The starting design was an 81-residue, four-helix minibinder against cellulose synthase operon protein C from Enterobacteriaceae. All structures and binding effects here are model predictions, so experiments might show something different.

Target: MRTMVNRQPQDAERVYASGLYLSGNDQDDLALAQIAALPRSAWTDNIRELEARLQSDRVLRQANQLRDSGDEAQAIALIKRQPASVRYDLTLADWAQQRGDSQTAIADYQRVLRQEADNGDARLGLAEVYRPRAINRPPGRRSCS

Starting design: SSEEEAEAVAEFLQSLSPRELKIFIKFLEEARYARSTEARIRIFLNAGENPSAFDDEEEREAAKDIFKEFERLLEKAFSSQ

Computed backbone of the complex, before any changes:
């Protein structure tokens, strides 16, 4: 018989387990709150990785909502206020590519590759941006990739 | 409620021995792509039939017992409504 009076996990390992569970159930904010309640001296690599993932998930969710409502400039600004990361650069590159801003897309994908040289999404994205367009390609046809 | 669920999870986690917690974390990492509590429970309950989820049979059997208890605690938490 287990006897429990504790309302939230108190050590890094149990906070990590709780965070893995909660993040899978759309409870990211609660997982982040439990992590934030840990003293920084108790943070492990697992906690740091989980916290970073959950923070970027939250930022990207907010940024995509702004973009979907027509406010891409604000979405970009939100992302650029964050510490740099591969996930953010891939998102910015993808958005630049979708709007036809090849120069920005290239720069963003190159930043990804400087951090993760074998990143498949960045390699594919650059290949797509550099692919020459045939002169007799029908106007308005969207490329698939 | 989500607060009741989180409290039940914390209570359950606090009751686990260090070995049991390691096993549960391993399962949570394996099931992190599941989209619901029910899907994670189903993956966990089938762990003994999926050798790629755990290293040996003793570990798989322990995981089944742990997750069965976890499911019971979650059902108790939801029935408090």
């Amino acid at each position: 018989m287990r006897t429990m009076v504790n309302r939230q996990p108190q050590d890094a390992e149990r906070v990590y387990a709780s965070g893995l569970y909660l993040s899978g159930n759309d409870q990211d904010d609660l997982a982040l709150a439990q992590i934030a309640a840990l003293p920084r001296s108790a943070w492990t690599d697992n906690i740091r990785e989980l916290e970073a993932r959950l923070q970027s998930d939250r930022v990207l969710r907010q940024a995509n909502q702004l973009r979907d409502s027509g406010d891409e400039a604000q979405a970009i600004a939100l992302i650029k206020r964050q510490p740099a990361s591969v996930r953010y650069d891939l998102t910015l590159a993808d958005w630049a590519q979708q709007r036809g801003d090849s120069q920005t897309a290239i720069a963003d994908y190159q930043r990804v590759l400087r951090q993760e040289a074998d990143n498949g999404d960045a390699r594919l994205g650059l290949a797509e941006v550099y692919r020459p367009r045939a002169i007799n390609r029908p106007p308005g046809r969207r490329s698939c990739s | 409620s989500s607060e009741e669920e989180a409290e039940a999870v914390a209570e359950f986690l606090q009751s686990l021995s260090p070995r049991e917690l390691k096993i549960f974390i391993k399962f949570l990492e394996e099931a992190r792509y599941a989209r619901s509590t029910e899907a994670r429970i189903r993956i966990f309950l089938n762990a003994g039939e999926n050798p790629s989820a755990f290293d040996d049979e003793e570990e798989r059997e322990a995981a089944k017992d742990i997750f069965k208890e976890f499911e019971r605690l979650l059902e108790k938490a939801f029935s408090s409504q």

The binder gathered around one target helix. Its V9, L28, R40 and F70 surrounded target Y21, while its L13, L21 and I25 covered the stretch from target E13 to S18. Below, target residues are always labelled as such, and the rest are the binder's.

The first variant combined L16→A, S17→E, E20→R and L28→I. L16's backbone had hydrogen-bonded to target R14, and L28 had rested against target A17, L20 and Y21. With these mutations, the binder was predicted to attach far less firmly. No reliable placement emerged, so contacts could not explain the loss, though shrinking one leucine and reshaping another may have disturbed the packing.

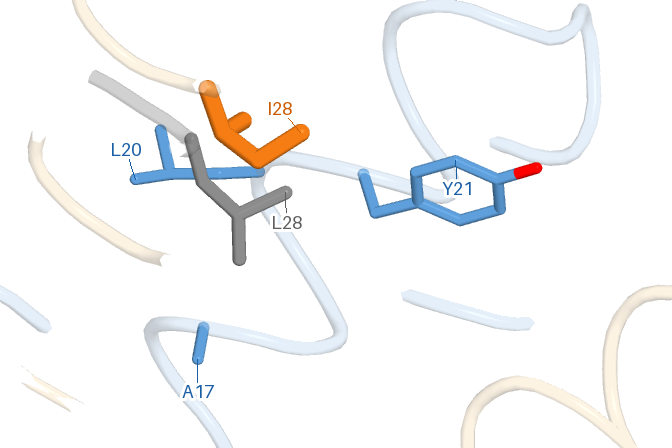
L28→I beside target A17, L20 and Y21, with the old side chain gray, the new one orange and target residues blue. In every panel, a dashed line is a polar contact in that particular model; the text goes by what most predictions agree on, which may be fewer bonds.

Next, again from the start, came E7→D, L16→I and L21→I. E7 had grazed target R7, L16 had bonded to target R14, and L21 had lain against target E13 and R14. The computed effect on binding was detrimental. Both isoleucines kept those contacts, but R32 now sat near target R53, so charge repulsion may have contributed.

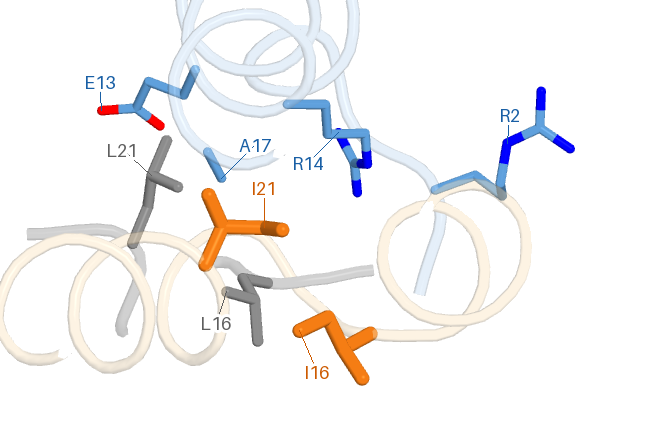
L21→I and L16→I with target R2, E13, R14 and A17.

E3→A, E38→K and A39→E changed three residues that had no lasting contact with the target. The predicted change in binding was an increase, and this became the running best. K38 lay against target Y21 and N25, bonding to the latter through its backbone, while A3 brushed target L30 and E39 stayed clear. Lysine's long aliphatic stem plausibly suited the tyrosine ring, although it was not tested alone.

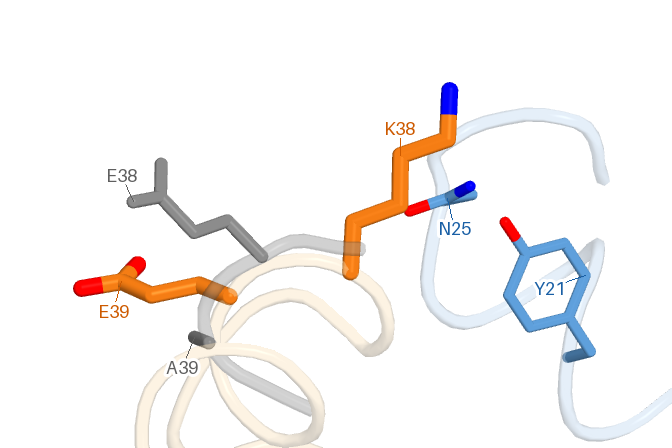
E38→K and A39→E with target Y21 and N25.

On that background came E7→L, E11→G and F70→Y. E7 had leaned on target R7 and F70 on target Y21, while E11 had no regular partner. This variant was expected to hold far less firmly. The binder shifted, Y70 only skimmed target Y21, and A6, V9 and A10 each lost packing. Glycine may have loosened the first helix, or the added hydroxyl may have fitted poorly.

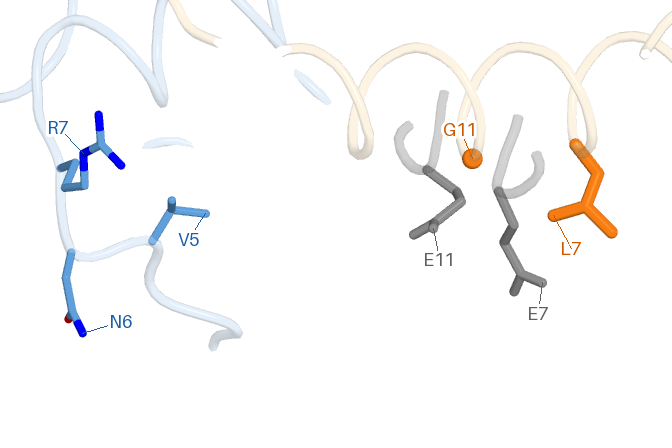
E7→L and E11→G with target V5, N6 and R7.

V9→Q, I25→A and Y33→M followed. V9 had contacted target S18 and Y21, I25 target E13, Y16 and A17, and Y33 target R53. The modelled effect on binding was strongly detrimental. The binder could not be placed with confidence, so lost hydrophobic surface at positions 9 and 25 is only a plausible cause.

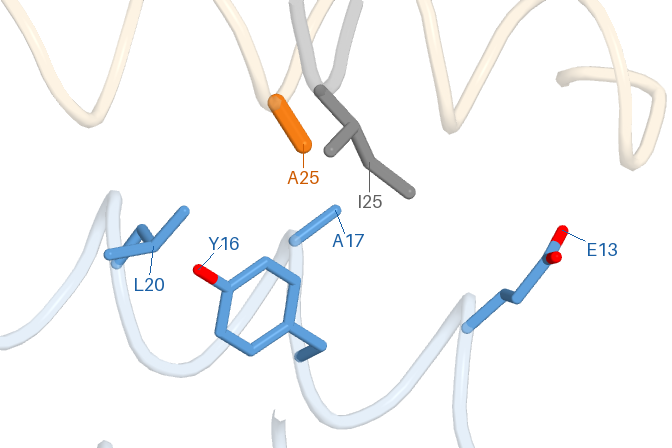
I25→A with target E13, Y16, A17 and L20.

Another variant carried A10→L, A31→G, R40→Q and L73→H. Of the old residues, only A10 had consistently touched anything opposite, namely target Q8 and P9. Predicted binding increased, and all four mutations joined the running best. In a shifted pose, L10 reached target Q10, V15, S18 and Q34, with a backbone hydrogen bond to target Q10. The other three stayed off the interface. Leucine probably filled space that alanine could not, though its companions may have helped indirectly.

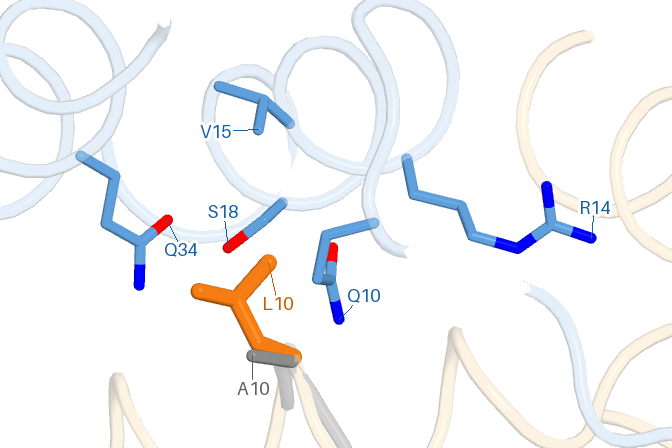
A10→L with target Q10, R14, V15, S18 and Q34, the old binder overlaid on the new pose.

S2→K, E5→L, F12→E and L13→F were then made on that design. S2 and F12 had made glancing contacts, E5 had hydrogen-bonded to target Q27, and L13 had nestled against target R14, A17 and S18. The binder was predicted to attach much more weakly. L5 lost the hydrogen bond, and F13's packing moved from target R14 toward Y21. The ring may have been too bulky for a site that suited leucine.

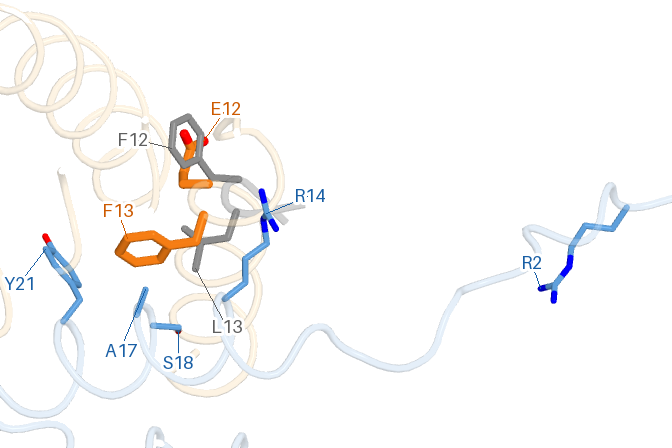
L13→F and F12→E with target R2, R14, A17, S18 and Y21.

S36→D, T37→K and I66→A came together. T37 had hydrogen-bonded to target Y21, G24 and N25, whereas S36 and I66 had made little or no contact. The computed effect on binding was very unfavorable. K37 merely grazed target Y21, and K38 lost its packing there. Threonine's short, hydroxyl-bearing side chain likely allowed a close fit at the end of the target helix that lysine could not match.

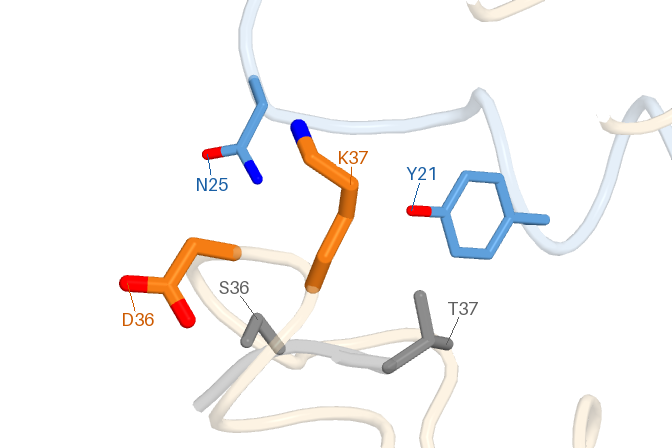
T37→K and S36→D with target Y21 and N25, the old binder overlaid on the new pose.

The next mutations were E7→A, V9→T and Y33→F. Only V9 had been substantially engaged, with target S18 and Y21. Predicted binding was essentially unchanged, and the running best was kept. T9 held both contacts, presumably because threonine has nearly the same shape as valine.

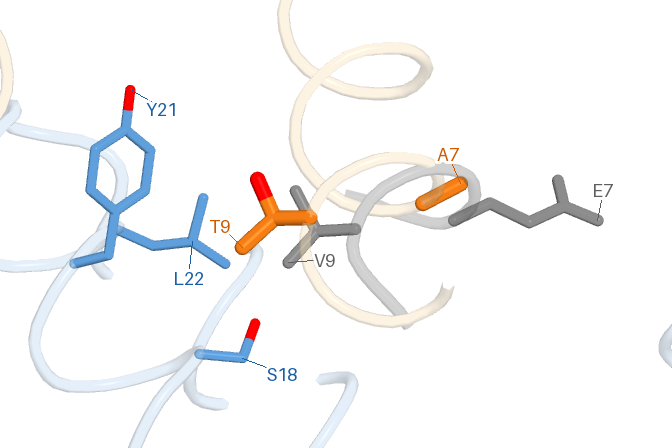
V9→T and E7→A with target S18, Y21 and L22.

S2→M and A6→I were tried alongside T37→K. A6 had tucked against target L22 and L30, its backbone bonding to target Q34, while T37 had held its hydrogen-bond network. Attachment was expected to be far weaker. The pose moved, I6 met target Q27 instead, and L13 lost its bond to target R14. K37 still bonded to target Y21 and N25, so crowding at position 6 may have shared the blame.

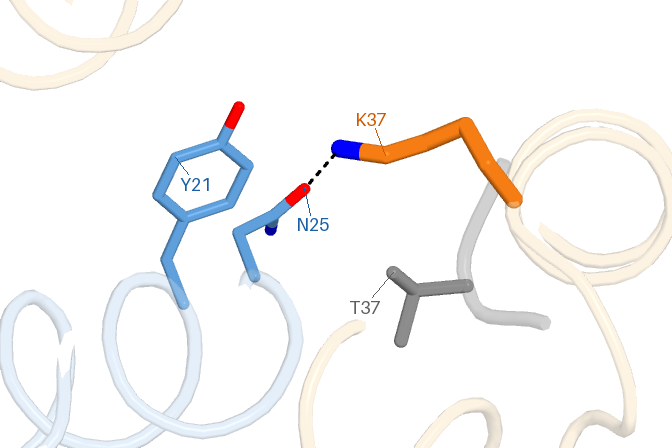
T37→K with target Y21 and N25, the old binder overlaid on the new pose.

Then came E5→A, E7→Q, Q14→S and L21→Y. E5 had bonded to target Q27, Q14 had engaged target Q8 and Q10, and L21 had covered target E13 and R14. The modelled effect on binding was sharply negative. Y21 of the binder gained a hydrogen bond to the backbone of target E13, but the bonds from E5 to target Q27 and from E29 to target Y16 disappeared. Accommodating the larger ring may have cost more than it returned.

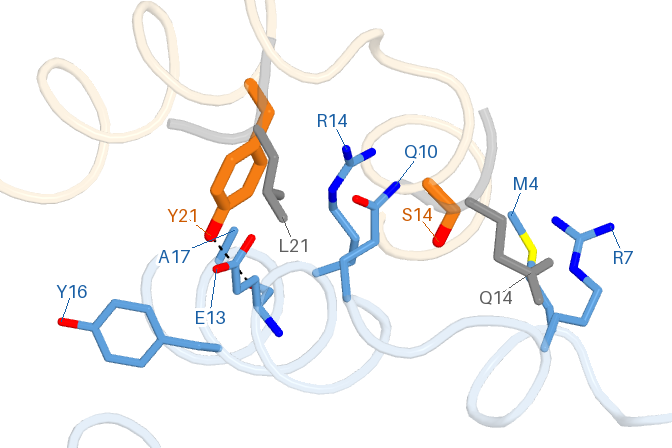
L21→Y and Q14→S with target M4, Q10, E13, R14 and A17.

S2→N, A6→I, T37→K and F70→L revisited several positions. A6 had sat against target L22 and L30, and both T37 and F70 against target Y21. The prediction was a large decrease in binding. The binder shifted, K37 only brushed target N25, and N2 and L70 had no steady partner. Extra bulk at position 6 and the lost contacts around target Y21 could each have contributed.

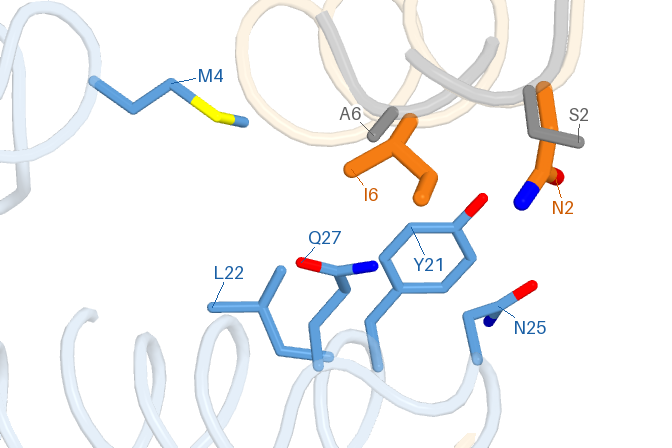
A6→I and S2→N with target Y21, L22, N25 and Q27, the old binder overlaid on the new pose.

E5→D, L13→Y and E20→R followed. E5 had bonded to target Q27, L13 had contacted target R14, A17 and S18, and E20 had formed a salt bridge with target R2. The binder was predicted to hold far less firmly. There was no dependable pose to inspect. An oversized ring at position 13 or an arginine facing target R2 might have been responsible.

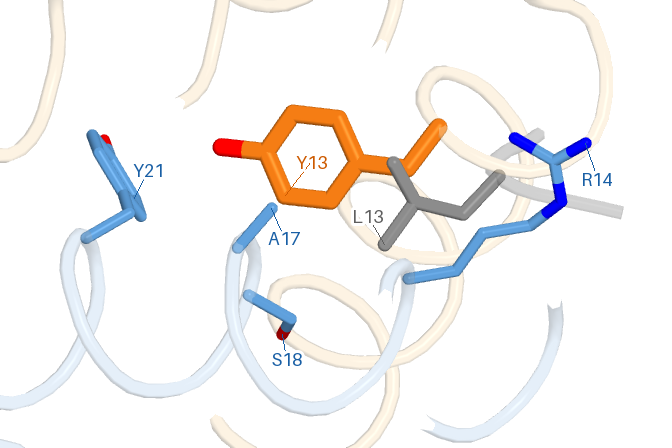
L13→Y with target R14, A17, S18 and Y21.

V9→R, L10→V and F70→W altered three hydrophobic contacts. V9 and F70 had touched target Y21, and L10 had spanned target Q10, V15, S18 and Q34. The computed effect on binding was strongly detrimental. In a displaced pose, R9 bonded to target N25, but V10 reached only target L22, W70 disengaged, and A6 lost its contacts. The first helix apparently no longer seated properly.

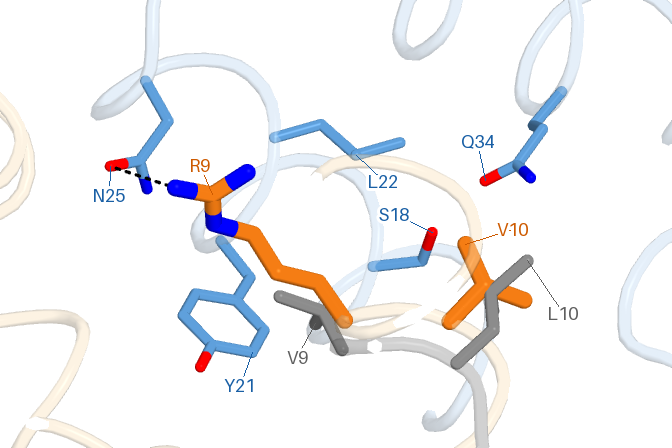
L10→V and V9→R with target S18, Y21, L22, N25 and Q34, the old binder overlaid on the new pose.

Another variant combined Q14→Y, S15→T, E20→Q and E69→W. Q14 had engaged target Q8 and Q10, and the other three had touched target R2, E69 only lightly. Predicted binding stayed about level, so these were not carried forward. Y14 settled against target R14, while the contacts with target R2, salt bridge included, vanished. They probably mattered little, unless the tyrosine compensated.

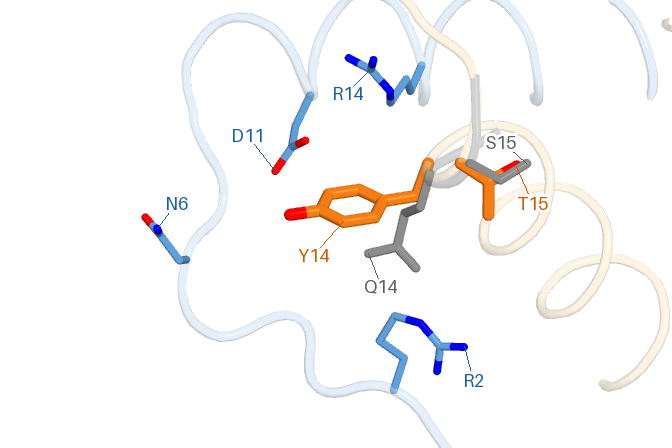
Q14→Y and S15→T with target R2, N6, D11 and R14, the old binder overlaid on the new pose.

A6→L, Q14→N, E20→V and E69→V were also tried together. A6 had fitted against target L22 and L30, Q14 against target Q10, and E20 and E69 had faced target R2. This binder was expected to attach far more weakly. The pose shifted, L6 moved to target Q27, and V9, L10 and L13 each lost packing. Since the other three positions had tolerated different substitutions, bulk at position 6 was the likeliest cause.

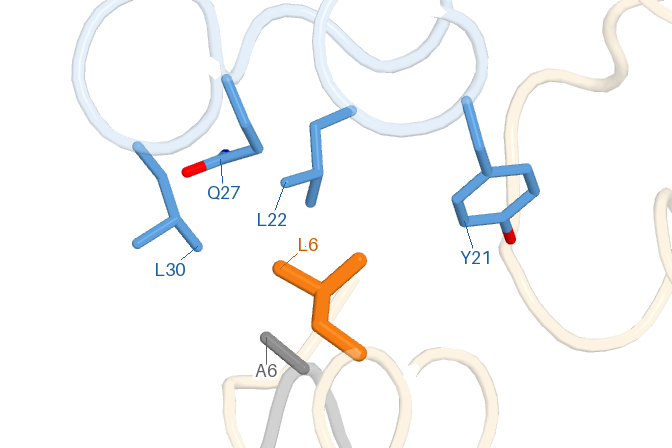
A6→L with target Y21, L22, Q27 and L30, the old binder overlaid on the new pose.

The best design overall carried E3→A, A10→L, A31→G, E38→K, A39→E, R40→Q and L73→H. It was predicted to bind far better than the start, with a confidently modelled interface.

Final design: SSAEEAEAVLEFLQSLSPRELKIFIKFLEEGRYARSTKEQIRIFLNAGENPSAFDDEEEREAAKDIFKEFERHLEKAFSSQ

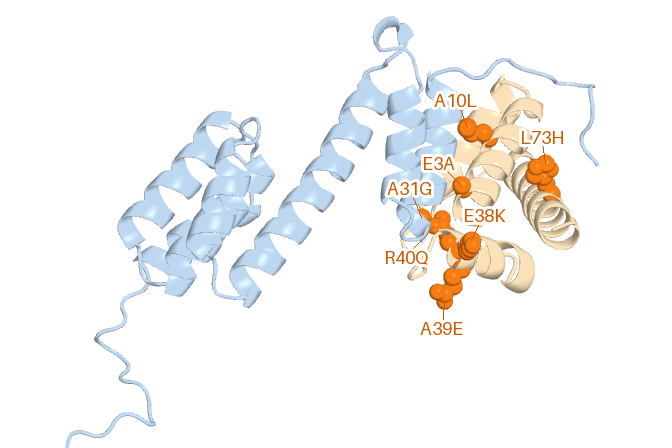
The final complex, with the target pale blue, the binder pale orange and side chains that differ from the start as orange spheres.

For this target, the predictions favor close hydrophobic packing along the helix from target E13 to N25. That means a small alanine at binder position 6, a compact valine or threonine at 9, and leucines at 10, 13 and 21. F24 and I25 cover target A17, while L28, K38, I41 and F70 surround target Y21. The favored polar contacts are T37 at the helix end, E5 with target Q27, and E29 with target Y16. Contacts with target R2 appear more dispensable.

Because mutations always came in groups, individual effects remain inferences. Still, the predictions argue against larger residues at 6, long polar ones at 9, aromatics at 13 or 21, lysine at 37, and replacing E5 or F70.